# Substitutions in a nanobody designed against a DUF2007 protein

The target was the DUF2007 domain-containing protein from Phocaeicola paurosaccharolyticus.

Target sequence: MTLKSLPQMQNSYQLAILKSILDDEEIPYFVRNENLSAAYGFIPDFQEELQVSEENYDRAIEIIKKGFPEITIE

Starting nanobody (the binder, numbered sequentially): QVQLQESGGGLVQPGGSLRLSCTASESLSNFLIMGWYRQISGKERELVARILTYFDLEDYSDSVKGRFTITRDNTKNTVYLQMNSLKRGDTAVYYCNALGRTGPKIESIWGQGTQVTVSS

Backbone model:
């Protein structure tokens, strides 16, 4: 299974909102480095990297483009 | 044809308060996000605040944190933006935005905007 990275959110609140929408839309996602953040015990303005399957990438990108229009997507 | 109707804009002195309202033509349960963006003259549209319609999770731009509060009333299909301690830099056209479902497709809906002017 090939995973593709989603654009990074600008803060933890945006990230939490995106995760909630992906869950509601039943789009599985994987969090890169979430365990490292918990292991270090710090609360950074850290943008976690979310990854989705190649099959779900276009749907996830559409959600981000339409729900977070202030974020620039290449 | 989903429509968003903003109201509550106007002229206010620095330090004053305004409350914006955005009423949807359909139940808020048909949306995922509702929020407010603003366009300051000569700049691109920027986030002010957003809220999930089915969960109490909110996001604010750093420039408004502590001064603005977004709330929703699902019984009135309305989202509010309480703007306190207004500054001249808050002068802008404020737009309501909603992210909703249309069958299998997700759509972004925008209001027509309401002017907020902070001036003495």
């Amino acid at each position: 299974m090939t995973l593709k990275s989603l654009p990074q959110m600008q803060n933890s609140y945006q990230l939490a909102i995106l995760k909630s929408i992906l869950d509601d839309e039943e789009i599985p996602y994987f969090v890169r480095n979430e365990n490292l953040s918990a292991a270090y015990g710090f609360i950074p303005d850290f943008q976690e990297e979310l990854q989705v399957s190649e099959e779900n990438y276009d749907r996830a990108i559409e959600i981000i483009k339409k729900g977070f229009p202030e974020i620039t997507i290449e | 044809q989903v429509q968003l109707q903003e109201s509550g804009g106007g002229l206010v002195q620095p330090g004053g308060s305004l409350r914006l309202s955005c009423t949807a033509s359909e139940s808020l349960s048909n949306f995922l996000i509702m929020g407010w963006y603003r366009q300051i003259s000569g700049k691109e549209r920027e986030l002010v605040a957003r809220i999930l319609t089915y969960f109490d999770l909110e996001d604010y731009s750093d420039s408004v944190k502590g001064r603005f509060t977004i709330t929703r009333d699902n019984t009135k299909n309305t989202v509010y933006l309480q703007m306190n301690s207004l500054k001249r830099g808050d002068t802008a056209v404020y737009y309501c935005n909603a992210l909703g479902r249309t069958g299998p497709k997700i759509e972004s809906i925008w209001g027509q905007g309401t002017q907020v002017t902070v001036s003495s």

All structures and binding outcomes were computed rather than measured.

## 1. S108W

The CDR3 substitution S108W came out far behind the starting design in the prediction. Binder Ser108 had rested against target Lys66, whereas with tryptophan the complex could not be modelled reliably. The large indole may not have fitted there.

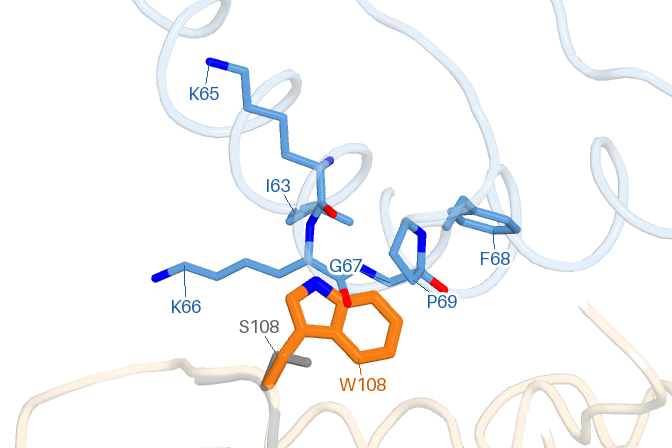
S108W laid onto the earlier pose, with the old side chain gray, the new one orange and target residues, including Lys66 and Pro69, blue. Only one of the repeated predictions is pictured each time, with dashes for its possible hydrogen bonds; the text follows the consensus of the predictions, so the two can differ.

## 2. L99F

L99F, in CDR3, was predicted to be tolerated without clear gain, and was not retained. Phenylalanine kept the leucine's contacts with target Lys66 and Gly67 and also reached Ile21. Binder Ile33 and Leu52 lost contact with that same isoleucine, suggesting that hydrophobic packing was merely redistributed.

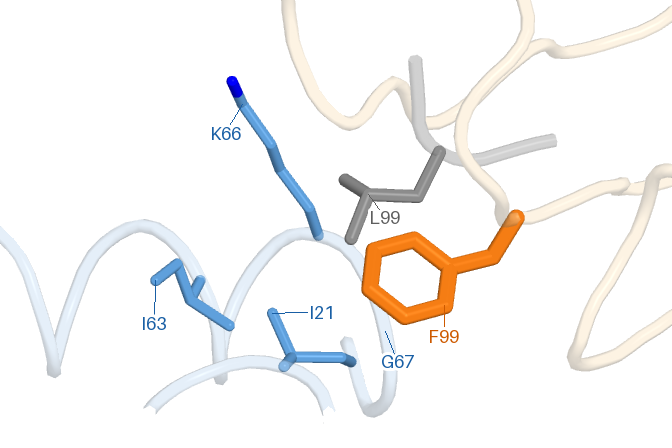
L99F beside target Ile21, Ile63, Lys66 and Gly67.

## 3. E58I

With E58I in CDR2, the prediction was about level with the starting design, which remained the current lead. Binder Glu58 had only grazed target Tyr13 and Ile17, and isoleucine only grazed Tyr13. Binder Asp59 gained a hydrogen bond to target Asn11 without evident benefit.

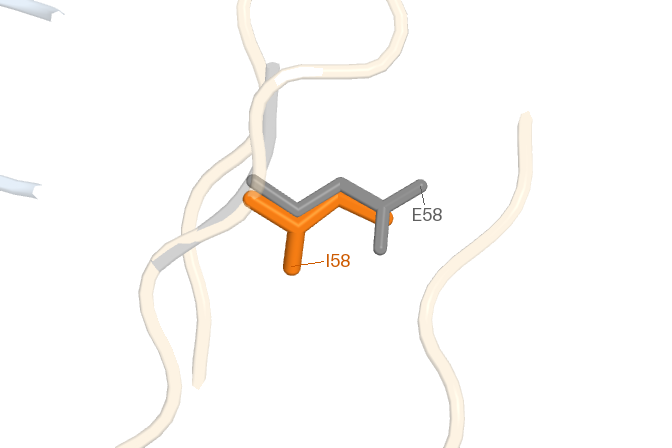
E58I, with no target residue close enough to be drawn.

## 4. Y54K

Y54K, in CDR2, was predicted to be advantageous and was carried forward. The tyrosine had hydrogen-bonded to target Ser20 and lain against Asp24. Lysine exchanged these contacts for a salt bridge with Asp24, so a positive charge probably suited this acidic part of the helix better than an aromatic ring.

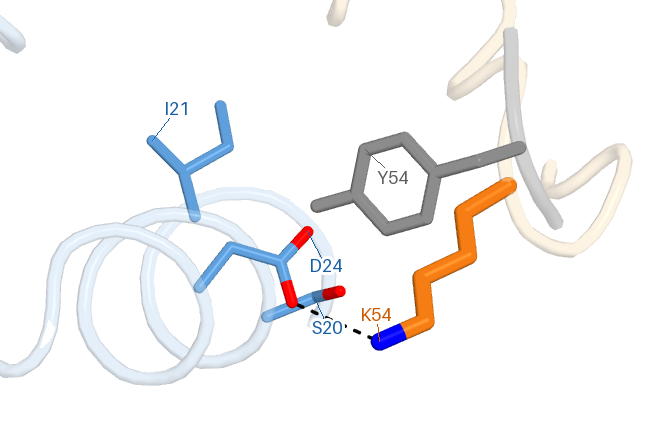
Y54K near target Ser20, Ile21 and Asp24.

## 5. D59Y

By the model, D59Y in CDR2 was much less likely to bind than the current lead, and it was dropped. Like aspartate, tyrosine hydrogen-bonded to target Asn11 and touched Tyr13, so its own contacts did not explain the result. Binder Ile33 lost target Phe68 and binder Leu57 lost target Ala16, possibly because the bulkier ring disturbed the wider fit.

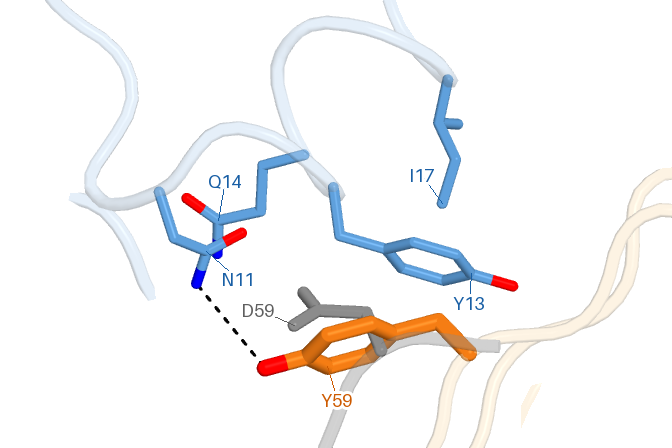
D59Y with target Asn11, Tyr13, Gln14 and Ile17.

## 6. L57A

Shortening a CDR2 side chain through L57A was predicted to be severely damaging, and the leucine stayed. It had covered target Tyr13, Ala16 and Ile17, while alanine made no lasting contact. A methyl group was presumably too short to reach this hydrophobic helix face.

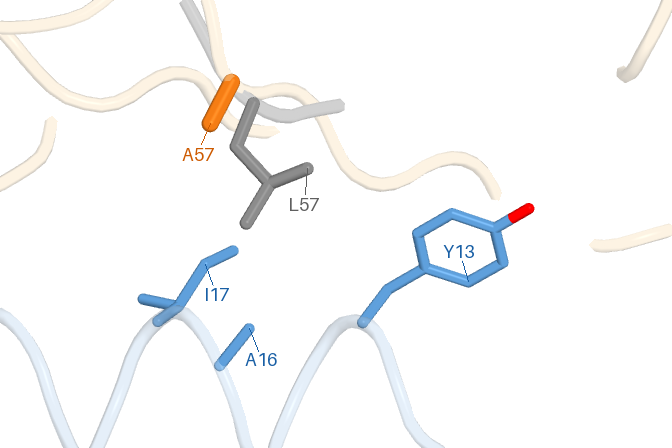
L57A opposite target Tyr13, Ala16 and Ile17.

## 7. K54T and D59W

The design combining K54T and D59W fell far behind in the prediction and was discarded. In the current lead, binder Lys54 paired with target Asp24, and binder Asp59 contacted target Asn11 and Tyr13. The variant gave no dependable binding arrangement, and neither the lost charges nor the added bulk could be singled out as the cause.

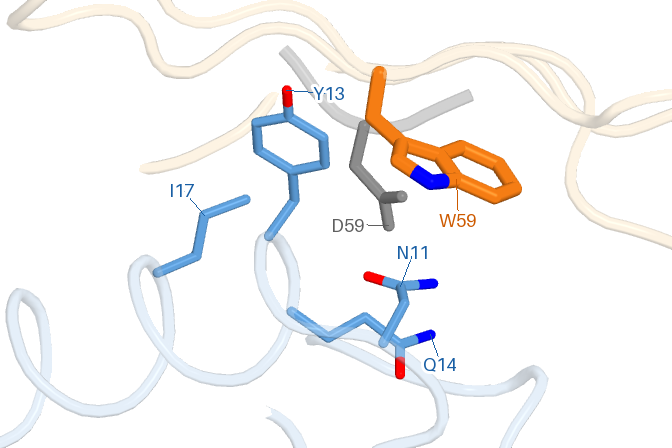
D59W with target Asn11, Tyr13, Gln14 and Ile17.

## 8. L32Y

L32Y, in CDR1, came out ahead in the prediction and joined Y54K in the current lead. Leucine had only brushed target Ile21, Asp24 and Glu25. Tyrosine settled against these residues and hydrogen-bonded to Glu25. A ring with a polar tip appeared well matched to this boundary between hydrophobic and acidic surface.

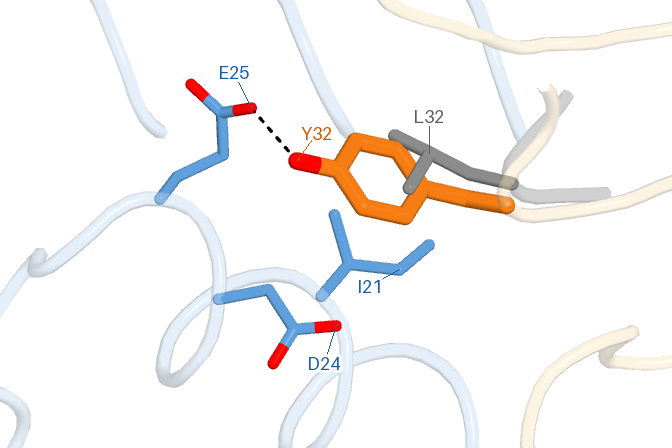
L32Y beside target Ile21, Asp24 and Glu25.

## 9. Y32N

Y32N made the nanobody less likely to bind, by the model, so tyrosine was kept. Asparagine touched target Ile21 and hydrogen-bonded to Asp24, but lost the packing against Asp24 and Glu25 and the bond to Glu25. A small polar group apparently could not replace the ring's coverage.

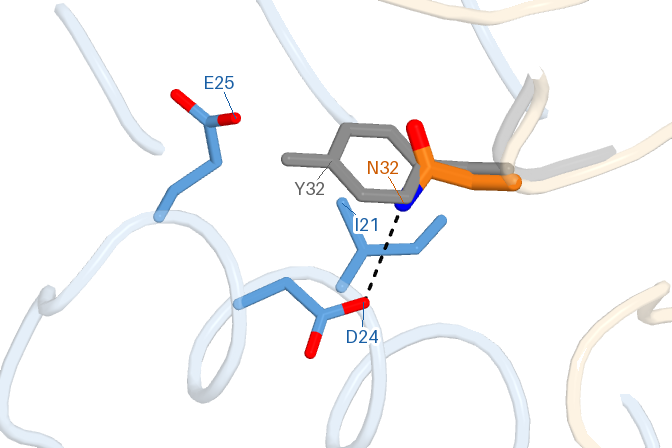
Y32N beside target Ile21, Asp24 and Glu25.

## 10. L57I and L99F

Together, L57I and L99F were predicted to be advantageous, and both entered the current lead. Binder Ile57 added target Ala16 to the contacts with Tyr13 and Ile17. Binder Phe99 added target Ile21 and Ile63 to Lys66 and Gly67. Elsewhere, binder Asp59 gained a hydrogen bond to target Gln14, while binder Arg50 lost its bond to the backbone of target Gly67.

Broader hydrophobic packing was a plausible reason for the gain. L99F had been neutral in an earlier background and L57I was not tested alone, so neither could be credited separately.

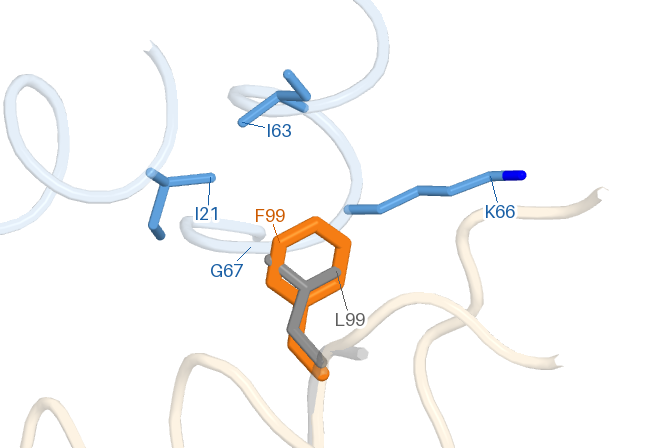
L99F among target Ile21, Ile63, Lys66 and Gly67.

## 11. D59L and S108R

Pairing D59L with S108R put the design far behind in the prediction, and neither was kept. Binder Leu59 still touched target Tyr13 but could not reproduce the hydrogen bonds to Asn11 and Gln14. Binder Arg108 preserved the contacts with target Lys66 and reached Pro69, while binder Tyr37 lost its hydrogen bond to target Glu70. Either substitution could have contributed.

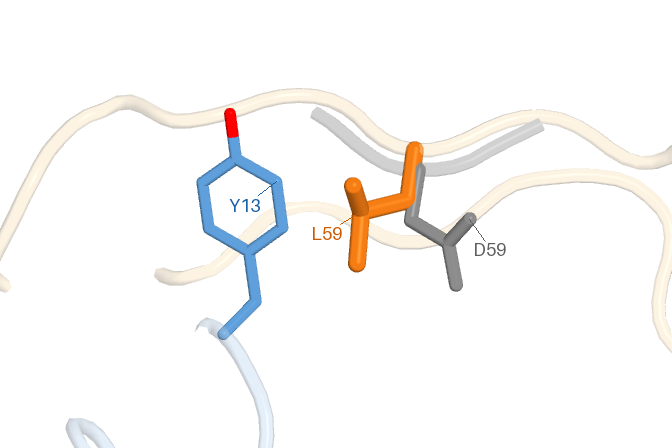
D59L near target Tyr13, with the old binder laid onto the new pose.

## 12. E58K

The charge reversal E58K made no appreciable difference to the prediction, and the current lead stood. Lysine, like glutamate, scarcely reached target Tyr13. As with E58I, the position seemed too peripheral for its chemistry to matter.

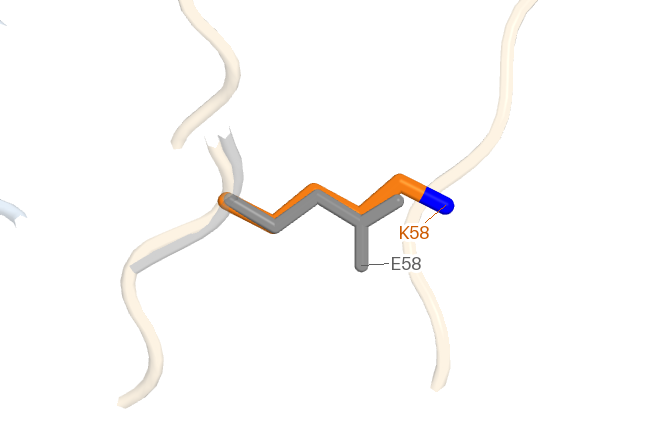
E58K, with no target residue near enough to be shown.

## 13. D59E

Although conservative, D59E was predicted to be damaging and was not adopted. Glutamate kept the hydrogen bonds to target Asn11 and Gln14 but lost contact with Tyr13. Farther away, binder Tyr32 gave up target Glu25 and bonded to Asp24 instead. The extra methylene may have altered how the binder sat along the helix.

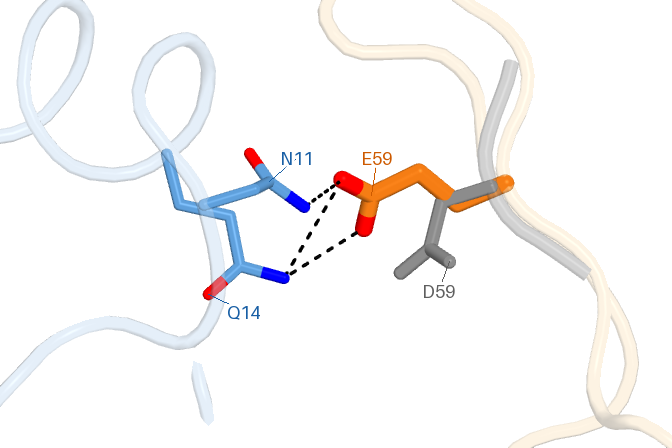
D59E near target Asn11 and Gln14, with the old binder laid onto the new pose.

## 14. R50Y

The model rated R50Y, in CDR2, much less likely to bind, and arginine was retained. It had lain against target Ile17 and Phe68 and formed a salt bridge with Glu70. Tyrosine instead hydrogen-bonded to target Gln14, and the binder shifted. Arginine's long aliphatic stem and charged tip probably helped fix the orientation.

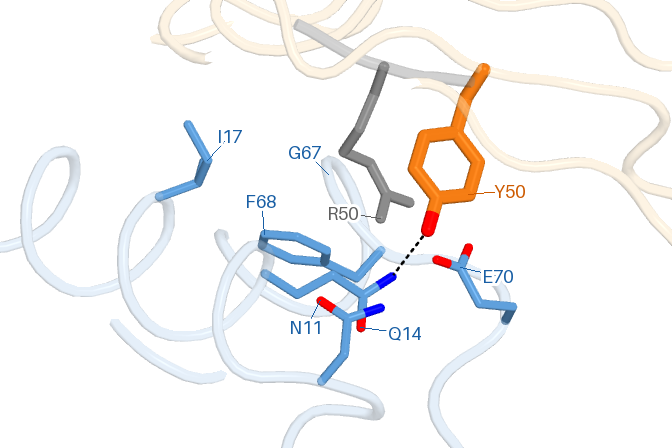
R50Y with target residues including Gln14, Ile17, Phe68 and Glu70.

## 15. S108Y

S108Y finished far behind the current lead in the prediction and was rejected. Tyrosine touched target Lys66 and Pro69 but lacked the serine's hydrogen bond to the Lys66 backbone. Binder Ile106 also lost its backbone bond to target Lys66 and its contact with Ile63. Together with S108W, this suggested that a large ring prevented the close approach of CDR3.

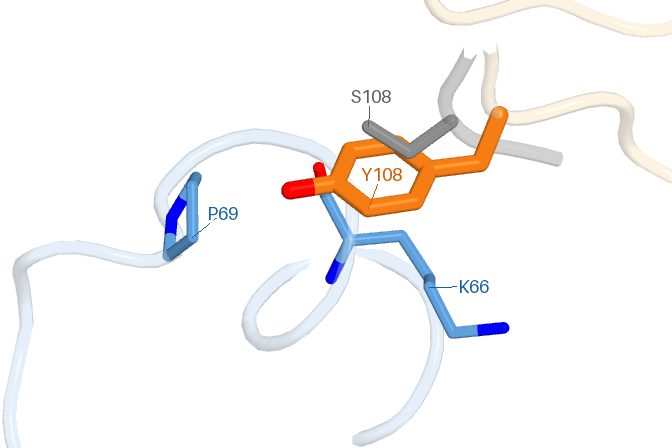
S108Y next to target Lys66 and Pro69.

## 16. L52A and S108R

L52A with S108R was predicted to be highly damaging, leaving the current lead unchanged. In CDR2, alanine kept the leucine's contact with target Ile17 but lost Ser20. Binder Arg108 again held target Lys66 and added Pro69, while target Glu70 lost its hydrogen bond with binder Tyr37 and its contact with binder Leu47. Both designs containing S108R shared these losses, which hinted at a role for arginine without isolating it.

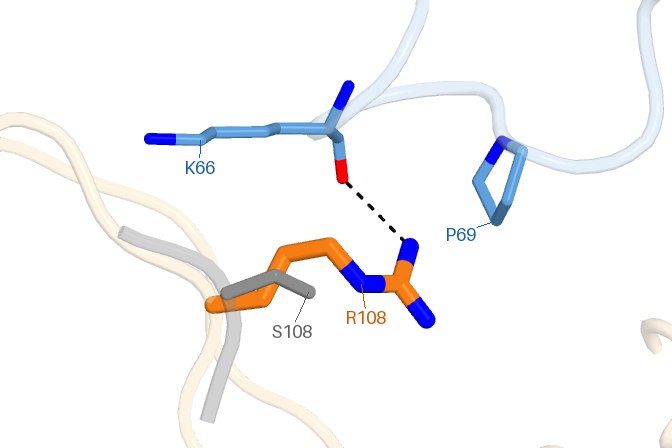
S108R next to target Lys66 and Pro69.

## 17. Y32L

The reversion Y32L came out behind in the prediction and was not kept. Leucine retained contact with target Ile21 but lost Asp24 and Glu25, including the hydrogen bond. This supported the inference that tyrosine helped by spanning hydrophobic and acidic residues.

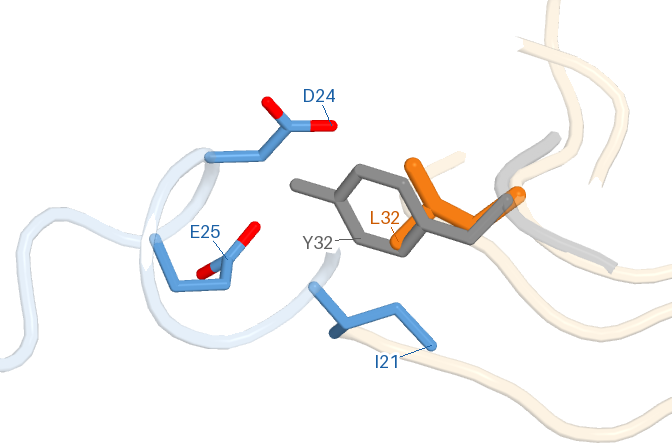
Y32L beside target Ile21, Asp24 and Glu25.

## The final design and what the predictions favored

The best design overall was design 10, carrying L32Y, Y54K, L57I and L99F. It came out far ahead of the starting nanobody in the prediction, with a confidently modelled interface.

Final sequence: QVQLQESGGGLVQPGGSLRLSCTASESLSNFYIMGWYRQISGKERELVARILTKFDIEDYSDSVKGRFTITRDNTKNTVYLQMNSLKRGDTAVYYCNAFGRTGPKIESIWGQGTQVTVSS

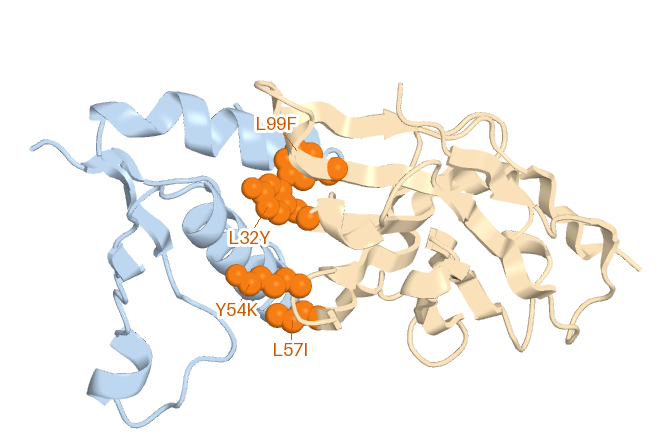
The final complex, with the target pale blue, the binder pale orange and side chains that differ from the start as orange spheres.

The predictions favored a binder that covered the target's hydrophobic helical surface, from Tyr13, Ala16, Ile17 and Ile21 across to Ile63 and Gly67. Binder Ile33, Leu52, Ile57 and Phe99 supplied substantial nonpolar side chains there. The binder's framework residues Tyr37, Leu47 and Trp110, which were never varied, met the target loop at Pro69 and Glu70.

Around this patch, the model preferred matched polar groups: binder Lys54 for target Asp24, binder Arg50 for target Glu70, and binder Tyr32 for target Glu25, which also paired with the binder's untested Arg101. Short hydrogen-bonding side chains were favored at binder position 59, where aspartate met target Asn11 and Gln14, and at position 108, where serine met the backbone of target Lys66.

In the binder, the predictions argued against aromatic bulk at 108, longer side chains at 59, truncation at 57, tyrosine in place of Arg50 and smaller residues at 32. Position 58 tolerated both hydrophobic and basic replacements but gained nothing from them.